# Mutating a minibinder against an HxlR-type helix-turn-helix protein

A leucine on a loop, with an isoleucine and a proline just before it, gives this site a distinctive hydrophobic edge. Nearby helices and strands carry several arginines and a lysine. The target is an HTH hxlR-type domain-containing protein from Actinomycetes, and the binder is a 79-residue minibinder. All structures and binding effects here are model predictions, so experiments could show something different.

Target sequence: MKEPLAADMFAGCAHVTPPIRIGDKWTAKIIRCLEAGPRRFSELRVPLIGVTPKVLTETLRAMERDGLVTRTVHAEIPLRVEYELTALGRTLLEPMAACCAWTAAHLPDLLAARDLYEGAADQ

Starting binder: SDAETVRALLRAAFGGEEYDPFDFDSEDDLLTILGEPEMQEALAKASPEDQQEAIDAVRSGDPAALRRAIAILIRYKRQ

Modelled complex:
């Protein structure tokens, strides 16, 4: 027999703020972009197709606020502004890899299910 | 205004409205603009005096100084 769900099953989760918000795909991609070391703003824009400079700036600022990245300004010639994962930020690489692996394995099945659902709903 | 002048210069230099929503009183937003590859190429061509002004602006973090540095460097991008 299946046990009833406990009313307090998420009591321990109340104090954990997830670092990745629903619908914010840029944070996860930025973490992956920074795996090998520091990157300039313009380097991050290369693989982040469709991101605007404003959205990227806001996302990086939020990640800095959450302690996931640090920004370093090298006031010399050439001027360099670089972003780097903190130790905390690097702990997200493994969860991100697991999410990417799931997506690679199952996205076609998810999309097929959506197509069937939408076709059935039209009936 | 100084912010509106710099916004117009950026629109002309980058061929669009990409930086129009930026906060031109924000050090972070202005540093993002200065770090663009084309701005760094302009910095490399700039006179020693203009290079030093840009470096000083970055060290200060003062938005007015940063806006002035951007305006100066756009001139060199056209050259």
């Amino acid at each position: 027999m299946k046990e009833p769900l406990a009313a307090d099953m998420f009591a321990g989760c109340a104090h954990v703020t997830p670092p990745i918000r629903i619908g914010d795909k840029w944070t996860a991609k930025i973490i992956r972009c920074l795996e090998a070391g520091p990157r300039r703003f313009s380097e991050l824009r290369v693989p982040l197709i469709g991101v605007t400079p404003k959205v990227l700036t806001e996302t990086l600022r939020a990640m800095e606020r959450d302690g996931l990245v640090t920004r370093t300004v090298h006031a010399e010639i050439p001027l360099r502004v670089e972003y780097e994962l903190t130790a905390l930020g690097r702990t997200l690489l493994e969860p991100m890899a697991a999410c990417c692996a799931w997506t690679a394995a199952h996205l076609p099945d998810l999309l097929a299910a959506r197509d069937l659902y939408e076709g059935a709903a039209d009936q | 205004s100084d912010a509106e002048t710099v916004r117009a210069l950026l629109r002309a230099a980058f061929g669009g409205e990409e930086y129009d929503p930026f906060d031109f009183d924000s050090e972070d937003d202005l540093l993002t603009i200065l770090g663009e590859p084309e701005m760094q190429e302009a910095l490399a061509k700039a006179s020693p005096e203009d290079q030093q002004e840009a470096i000083d602006a970055v060290r200060s973090g003062d938005p007015a100084a940063l806006r002035r540095a951007i305006a100066i460097l756009i001139r060199y991008k056209r050259q």

Each variant is compared with the reference, meaning the best design so far. Mutations are always in the binder.

## Proline 21 to aspartate, isoleucine 55 to valine

With Asp21 and Val55, the binder scores about level with the starting design, which remains the reference. Loop residue 21 rests against the target's Lys54 either way, and the new carboxylate forms no salt bridge. In helix 4, the smaller valine keeps contact with the target's Ile77 but no longer reaches Glu76.

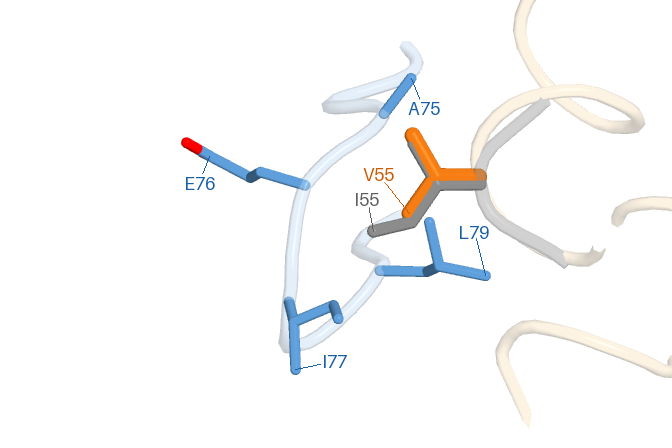
Isoleucine 55 to valine near target Ala75, Glu76, Ile77 and Leu79, with the old side chain gray, the new one orange and target residues blue. Dashes in these pictures mark polar contacts in a single prediction; the text counts only contacts that most of the models share.

## Alanine 3 to proline, glycine 35 to threonine

Introducing Pro3 and Thr35 is predicted to strengthen binding, and this variant becomes the reference. Position 3, in helix 1, has no lasting target contact before or after. Gly35 in helix 2 has none either, but threonine packs against the target's Leu79 and Arg80, and the binder's Leu43 now reaches Leu79 too. Fuller burial of that leucine is a plausible explanation, although a contribution from Pro3 cannot be excluded.

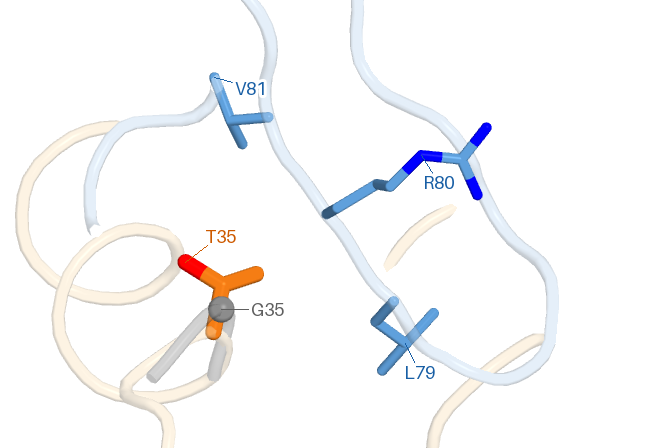
Glycine 35 to threonine, with target Leu79, Arg80 and Val81.

## Proline 21 to aspartate, isoleucine 55 to valine, on the Pro3/Thr35 background

Here the predicted effect of Asp21 and Val55 is positive, and both are carried forward. Residue 21 again stays against the target's Lys54. Valine keeps the target's Ile77 while giving up the Ala75 contact that isoleucine makes in this background, and the binder's Thr32 loses a hydrogen bond to target Thr57. These contacts do not explain the gain, but the same pair evidently can fare differently as its surroundings change.

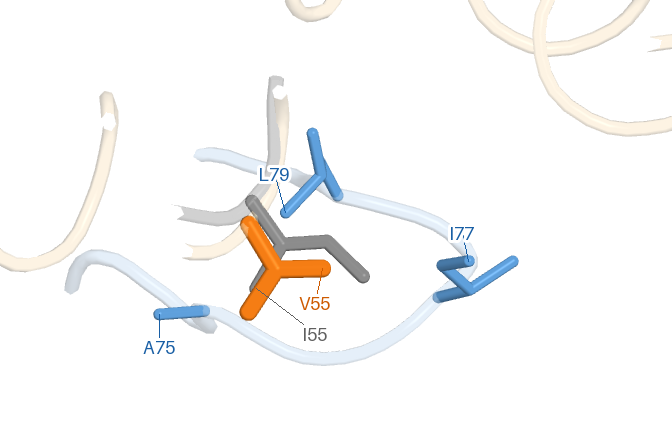
Isoleucine 55 to valine, with target Ala75, Ile77 and Leu79.

## Aspartate 23 to glycine, arginine 59 to histidine

The Gly23/His59 combination is computed to be unfavorable and is dropped. Loop position 23 only grazes the target's Lys54 in either form. Arg59, in helix 4, hydrogen-bonds to the backbone of target Ala75, whereas the shorter histidine merely packs there. The binder's Glu36 also loses its salt bridge to target Arg45, while its Gln40 gains contact with Pro78. The missing backbone bond may matter, as may a floppier loop with glycine.

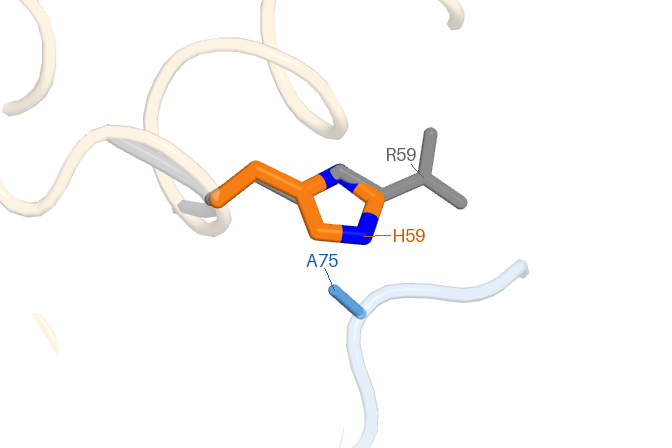
Arginine 59 to histidine beside target Ala75.

## Aspartate 29 to serine, leucine 34 to valine

Placing Ser29 and Val34 in helix 2 is computed to be roughly neutral, so the reference stands. Serine gives up aspartate's salt bridges to the target's Lys54 and Arg61 and just brushes Thr57 and Arg61. Valine largely withdraws from target Leu79. Meanwhile, the binder's Glu27 pairs with target Arg71 and its Gln40 meets Pro78, which may offset the losses.

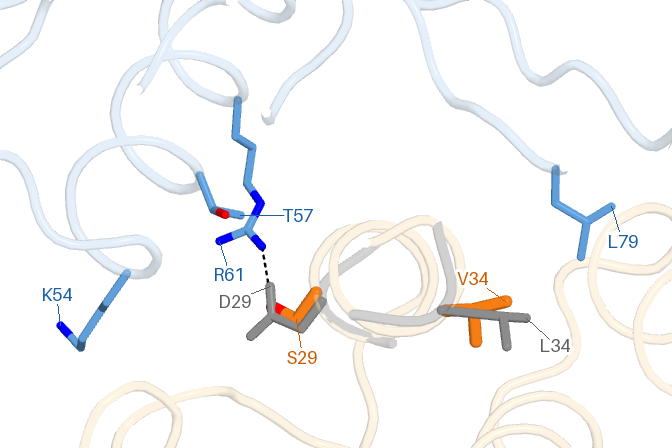
Aspartate 29 to serine and leucine 34 to valine, with target Lys54, Thr57, Arg61 and Leu79.

## Aspartate 28 to tryptophan, proline 37 to histidine

Trp28 with His37 is predicted to impair binding severely, and the variant is discarded. It has no reliable modelled placement, so only the old contacts can guide us. Asp28 in helix 2 forms salt bridges with the target's Arg61 and Arg71, which a bulky, neutral indole cannot replace. Pro37 sits against target Ser42 and may help shape the start of helix 3. Either loss could be responsible.

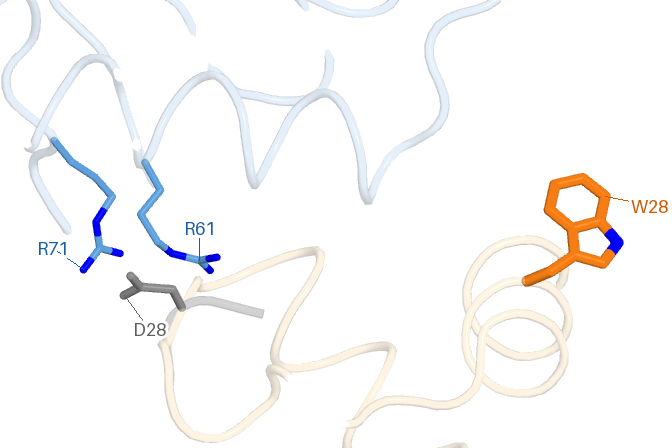
Aspartate 28 to tryptophan, overlaid on the reference pose near target Arg61 and Arg71.

## Glutamate 36 to tryptophan, arginine 59 to proline

The variant carrying Trp36 and Pro59 scores far below the reference and is set aside, its docking position uncertain. In the reference, loop residue Glu36 pairs with the target's Arg45, and Arg59 bonds to the Ala75 backbone. Tryptophan may be too bulky for this loop. Proline cannot donate a hydrogen bond and could also distort helix 4.

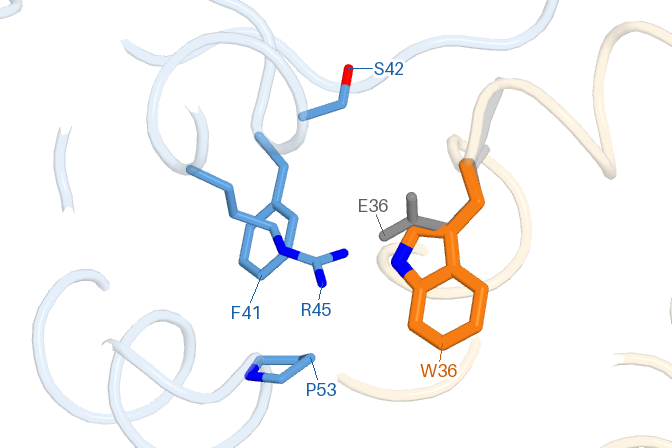
Glutamate 36 to tryptophan, superimposed on the reference pose with target Phe41, Ser42, Arg45 and Pro53.

## Aspartate 21 to glutamate, proline 37 to alanine

Glu21 and Ala37 together have a strongly negative predicted effect, and neither is kept. No trustworthy complex emerges. Glutamate preserves the charge of Asp21, which lies against the target's Lys54, while alanine removes the rigid ring that meets Ser42. Losing the proline seems the likelier cause, but the pair does not isolate it.

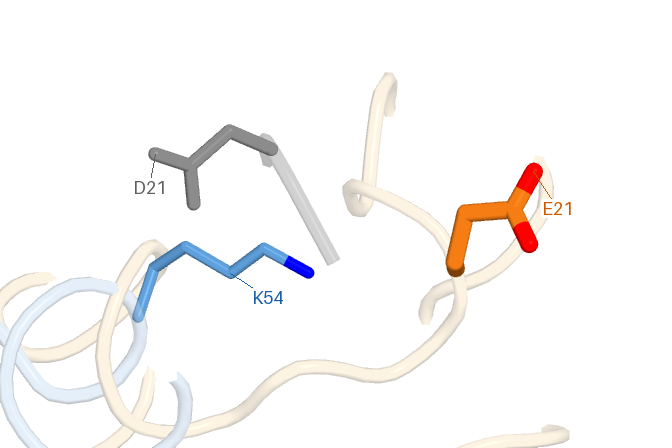
Aspartate 21 to glutamate, placed on the reference pose beside target Lys54.

## Phenylalanine 22 to valine, arginine 59 to glycine

Shrinking these side chains to Val22 and Gly59 is predicted to weaken binding greatly, so the reference is unchanged. The loop's Phe22 covers the target's Pro53 and Lys54, whereas valine only skims Lys54. Glycine loses the backbone hydrogen bond and scarcely reaches target Ala75, and the binder's Leu34 leaves Leu79. New contacts from binder Thr32 to target Thr57 and binder Val55 to target Glu76 apparently cannot compensate.

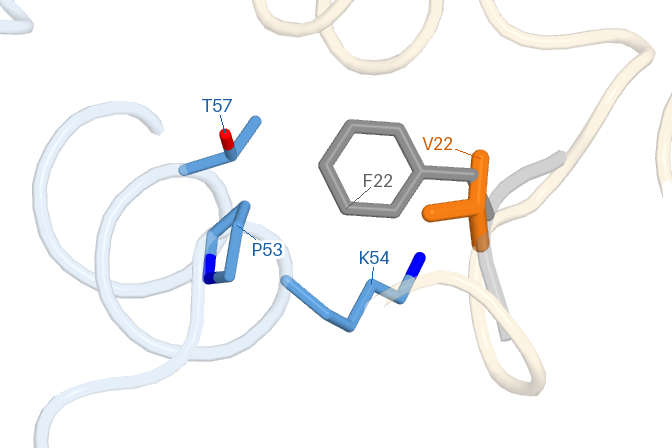
Phenylalanine 22 to valine, with target Pro53, Lys54 and Thr57.

## Glutamate 18 to aspartate, glutamine 40 to leucine

Asp18 plus Leu40 is computed to be highly unfavorable and is rejected, with no dependable binding geometry. In the reference, loop residue Glu18 pairs with the target's Arg45 and packs against Pro53, so a shorter acid may fall short. Gln40 in helix 3 both contacts target Leu79 and hydrogen-bonds to its backbone. Leucine could offer the packing, but its side chain cannot make that bond.

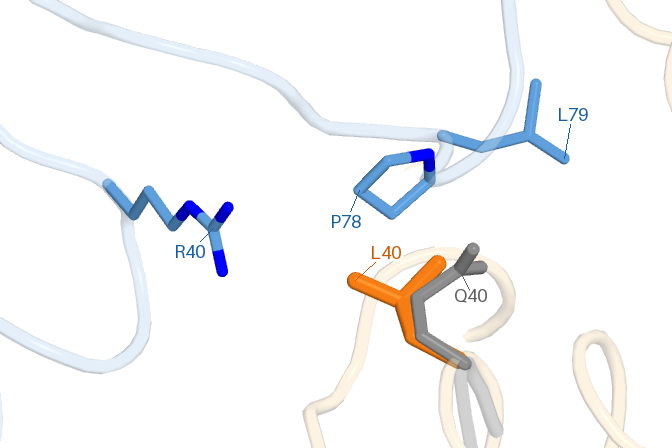
Glutamine 40 to leucine, laid over the reference pose with target Arg40, Pro78 and Leu79.

## Leucine 31 to aspartate, valine 55 to arginine

With Asp31 and Arg55, the design scores far below the reference and goes no further. Leu31 in helix 2 packs against the target's Val73, and aspartate trades this for a salt bridge to Arg71. Arg55 still touches target Ile77, but brings a charge to a hydrophobic contact. The cost of placing charges at these nonpolar spots probably outweighs the new ion pair.

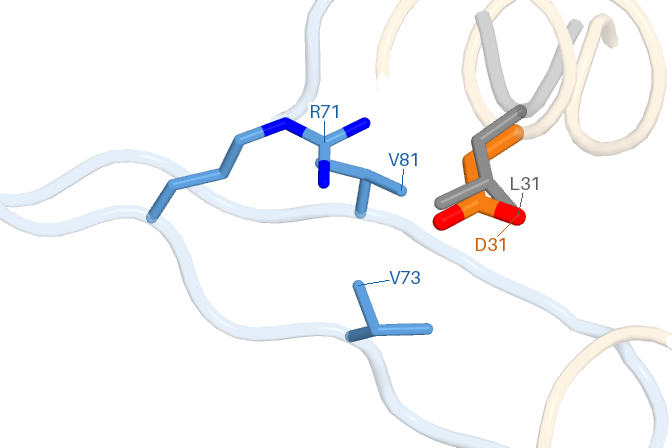
Leucine 31 to aspartate, with target Arg71, Val73 and Val81.

## Aspartate 21 to glutamine, phenylalanine 22 to glutamate

The predicted effect of Gln21 and Glu22 is negative, and the reference holds. Glutamine stays against the target's Lys54. Glutamate also contacts Lys54 and hydrogen-bonds to its backbone, but loses phenylalanine's packing on Pro53. Binder Thr32 gains a bond to target Thr57, and binder Gln40 touches Pro78. As with Val22, the result suggests that covering Pro53 with an aromatic ring is worthwhile.

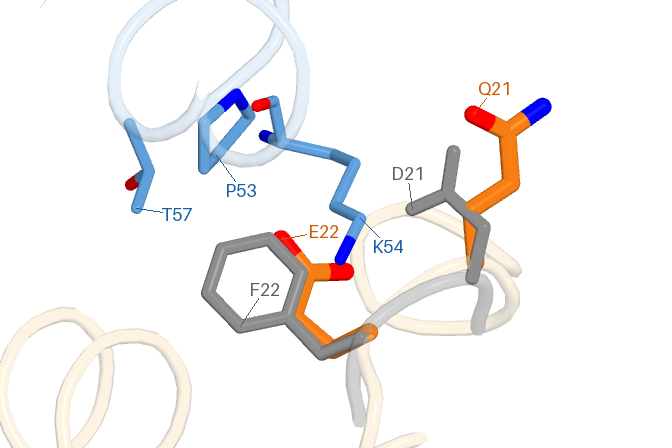
Phenylalanine 22 to glutamate and aspartate 21 to glutamine, with target Pro53, Lys54 and Thr57.

## Proline 37 to asparagine, glutamine 40 to leucine

Combining Asn37 and Leu40 in helix 3 is predicted to impair binding sharply, and both are dropped. The binder cannot be placed with confidence. The mutations remove the proline that meets the target's Ser42 and the amide that bonds to the Leu79 backbone. Both positions have appeared in similar failures, so either could be to blame.

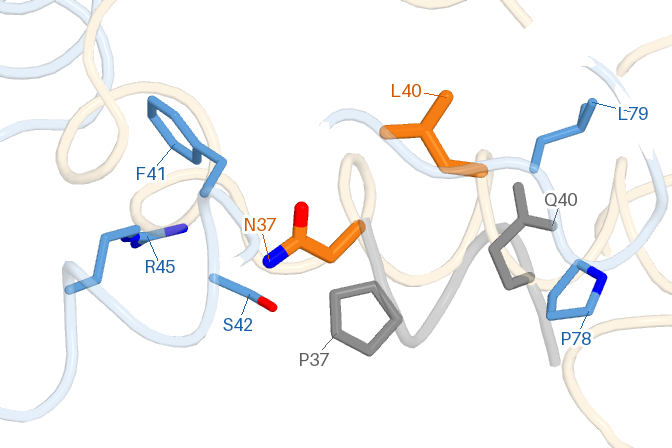
Glutamine 40 to leucine and proline 37 to asparagine, overlaid on the reference pose with target Phe41, Ser42, Arg45, Pro78 and Leu79.

## Aspartate 28 to tyrosine, glutamine 51 to phenylalanine

The aromatic pair Tyr28 and Phe51 is computed to be very unfavorable and is not retained. Tyrosine packs against the target's Thr57, Arg61 and Arg71 and hydrogen-bonds to Glu64, but forfeits aspartate's salt bridges. Phe51 in helix 4 touches target Ile77, as glutamine does.

Elsewhere, binder Glu27 pairs with target Arg71 and binder Thr35 reaches Val81. However, the binder's Leu43 and Val55 both lose Ile77, and its Leu34 loses Leu79. The large rings may be unsettling the fit around the hydrophobic loop.

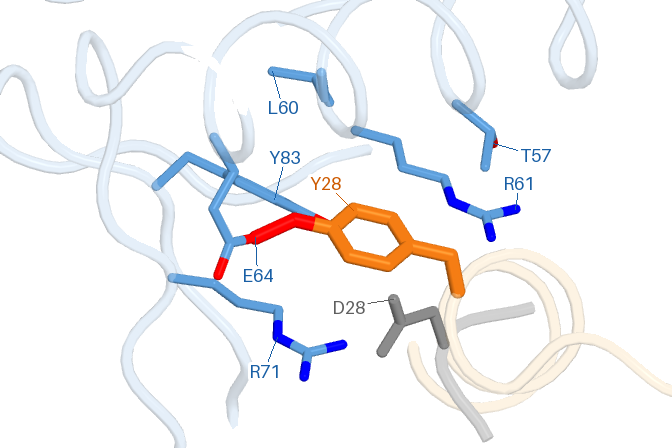
Aspartate 28 to tyrosine, with target Thr57, Leu60, Arg61, Glu64, Arg71 and Tyr83.

## Threonine 32 to valine, glutamate 36 to aspartate

Val32 with Asp36 is predicted to improve binding, making this the new reference. Residue 32 in helix 2 packs against the target's Phe41 in both forms, and replacing a hydroxyl with a methyl group plausibly suits that aromatic face. The shorter Asp36 loses the salt bridge to target Arg45 and has no persistent target contact. That bridge is therefore dispensable here, although the gain cannot be assigned to either mutation alone.

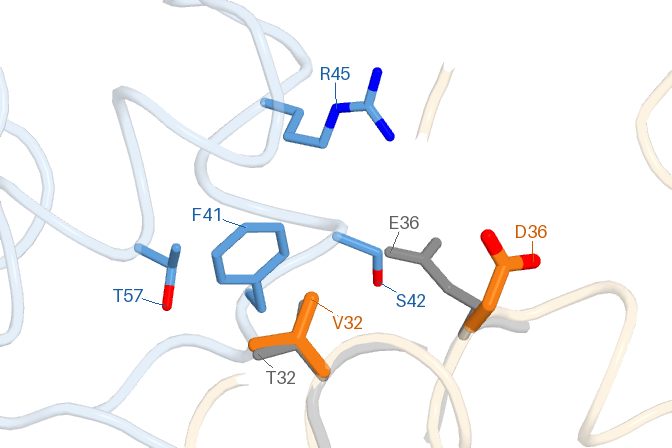
Threonine 32 to valine and glutamate 36 to aspartate, with target Phe41, Ser42, Arg45 and Thr57.

## Tyrosine 19 to alanine, leucine 31 to lysine

The Ala19/Lys31 variant scores below the reference and is not adopted. Alanine loses the loop tyrosine's contact with the target's Pro53. Lysine still packs against target Val73, but puts a positive charge near Arg71. Binder Phe22 and Asp29 both let go of target Lys54, while binder Asp21 picks up Pro53 and Thr35 picks up Val81. Lost aromatic packing and charge repulsion could each contribute.

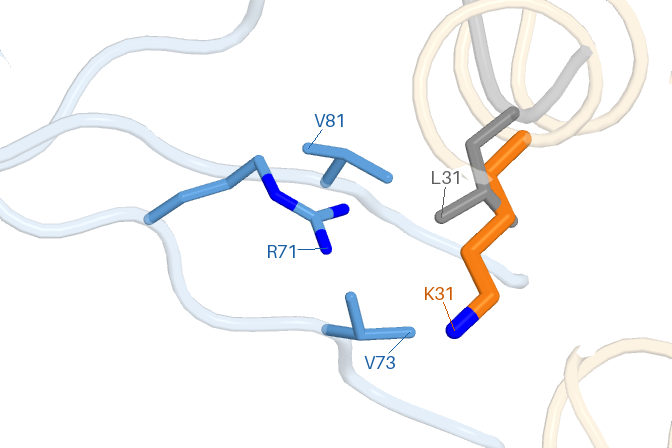
Leucine 31 to lysine, with target Arg71, Val73 and Val81.

## The final design and what this target wants

The best design carries Pro3, Asp21, Val32, Thr35, Asp36 and Val55. It scores far above the start, with a confidently predicted interface.

Final binder: SDPETVRALLRAAFGGEEYDDFDFDSEDDLLVILTDPEMQEALAKASPEDQQEAVDAVRSGDPAALRRAIAILIRYKRQ

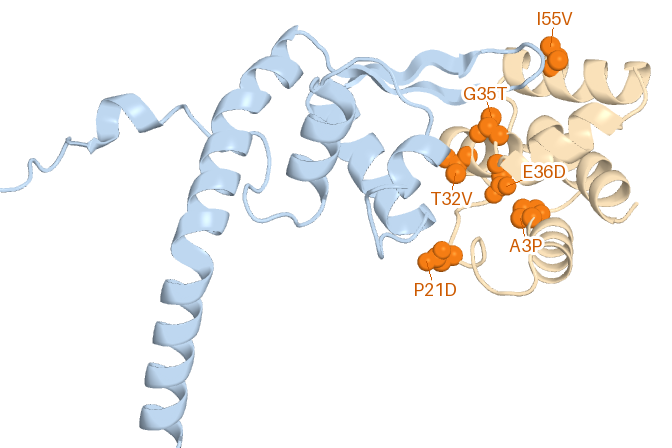
The final complex, with the target pale blue, the binder pale orange and side chains that differ from the start as orange spheres.

Because mutations come in pairs, preferences at single positions are inferences. The predictions favor close packing around the target's Ile77 and Leu79, supplied by the binder's Leu34, Thr35, Leu43, Gln51, Val55 and Val58. They also favor side chains that can hydrogen-bond to that loop's backbone: binder Gln40 at Leu79 and binder Arg59 at Ala75.

Elsewhere, they favor nonpolar Leu31 and Val32 against target Val73 and Phe41, aromatic Tyr19 and Phe22 over target Pro53, and Pro37 beside target Ser42. Among the binder's acids, Asp28 is worth keeping between target Arg61 and Arg71, even with Glu64 nearby, and Glu18 remains paired with target Arg45. The salt bridges from binder positions 29 and 36 look more negotiable.

The predictions argue against bulky aromatics at binder position 28, charges at 31 or 55, and replacing Phe22, Pro37, Gln40 or Arg59. A new salt bridge or hydrogen bond is no assurance of a better design here, especially when it costs hydrophobic packing.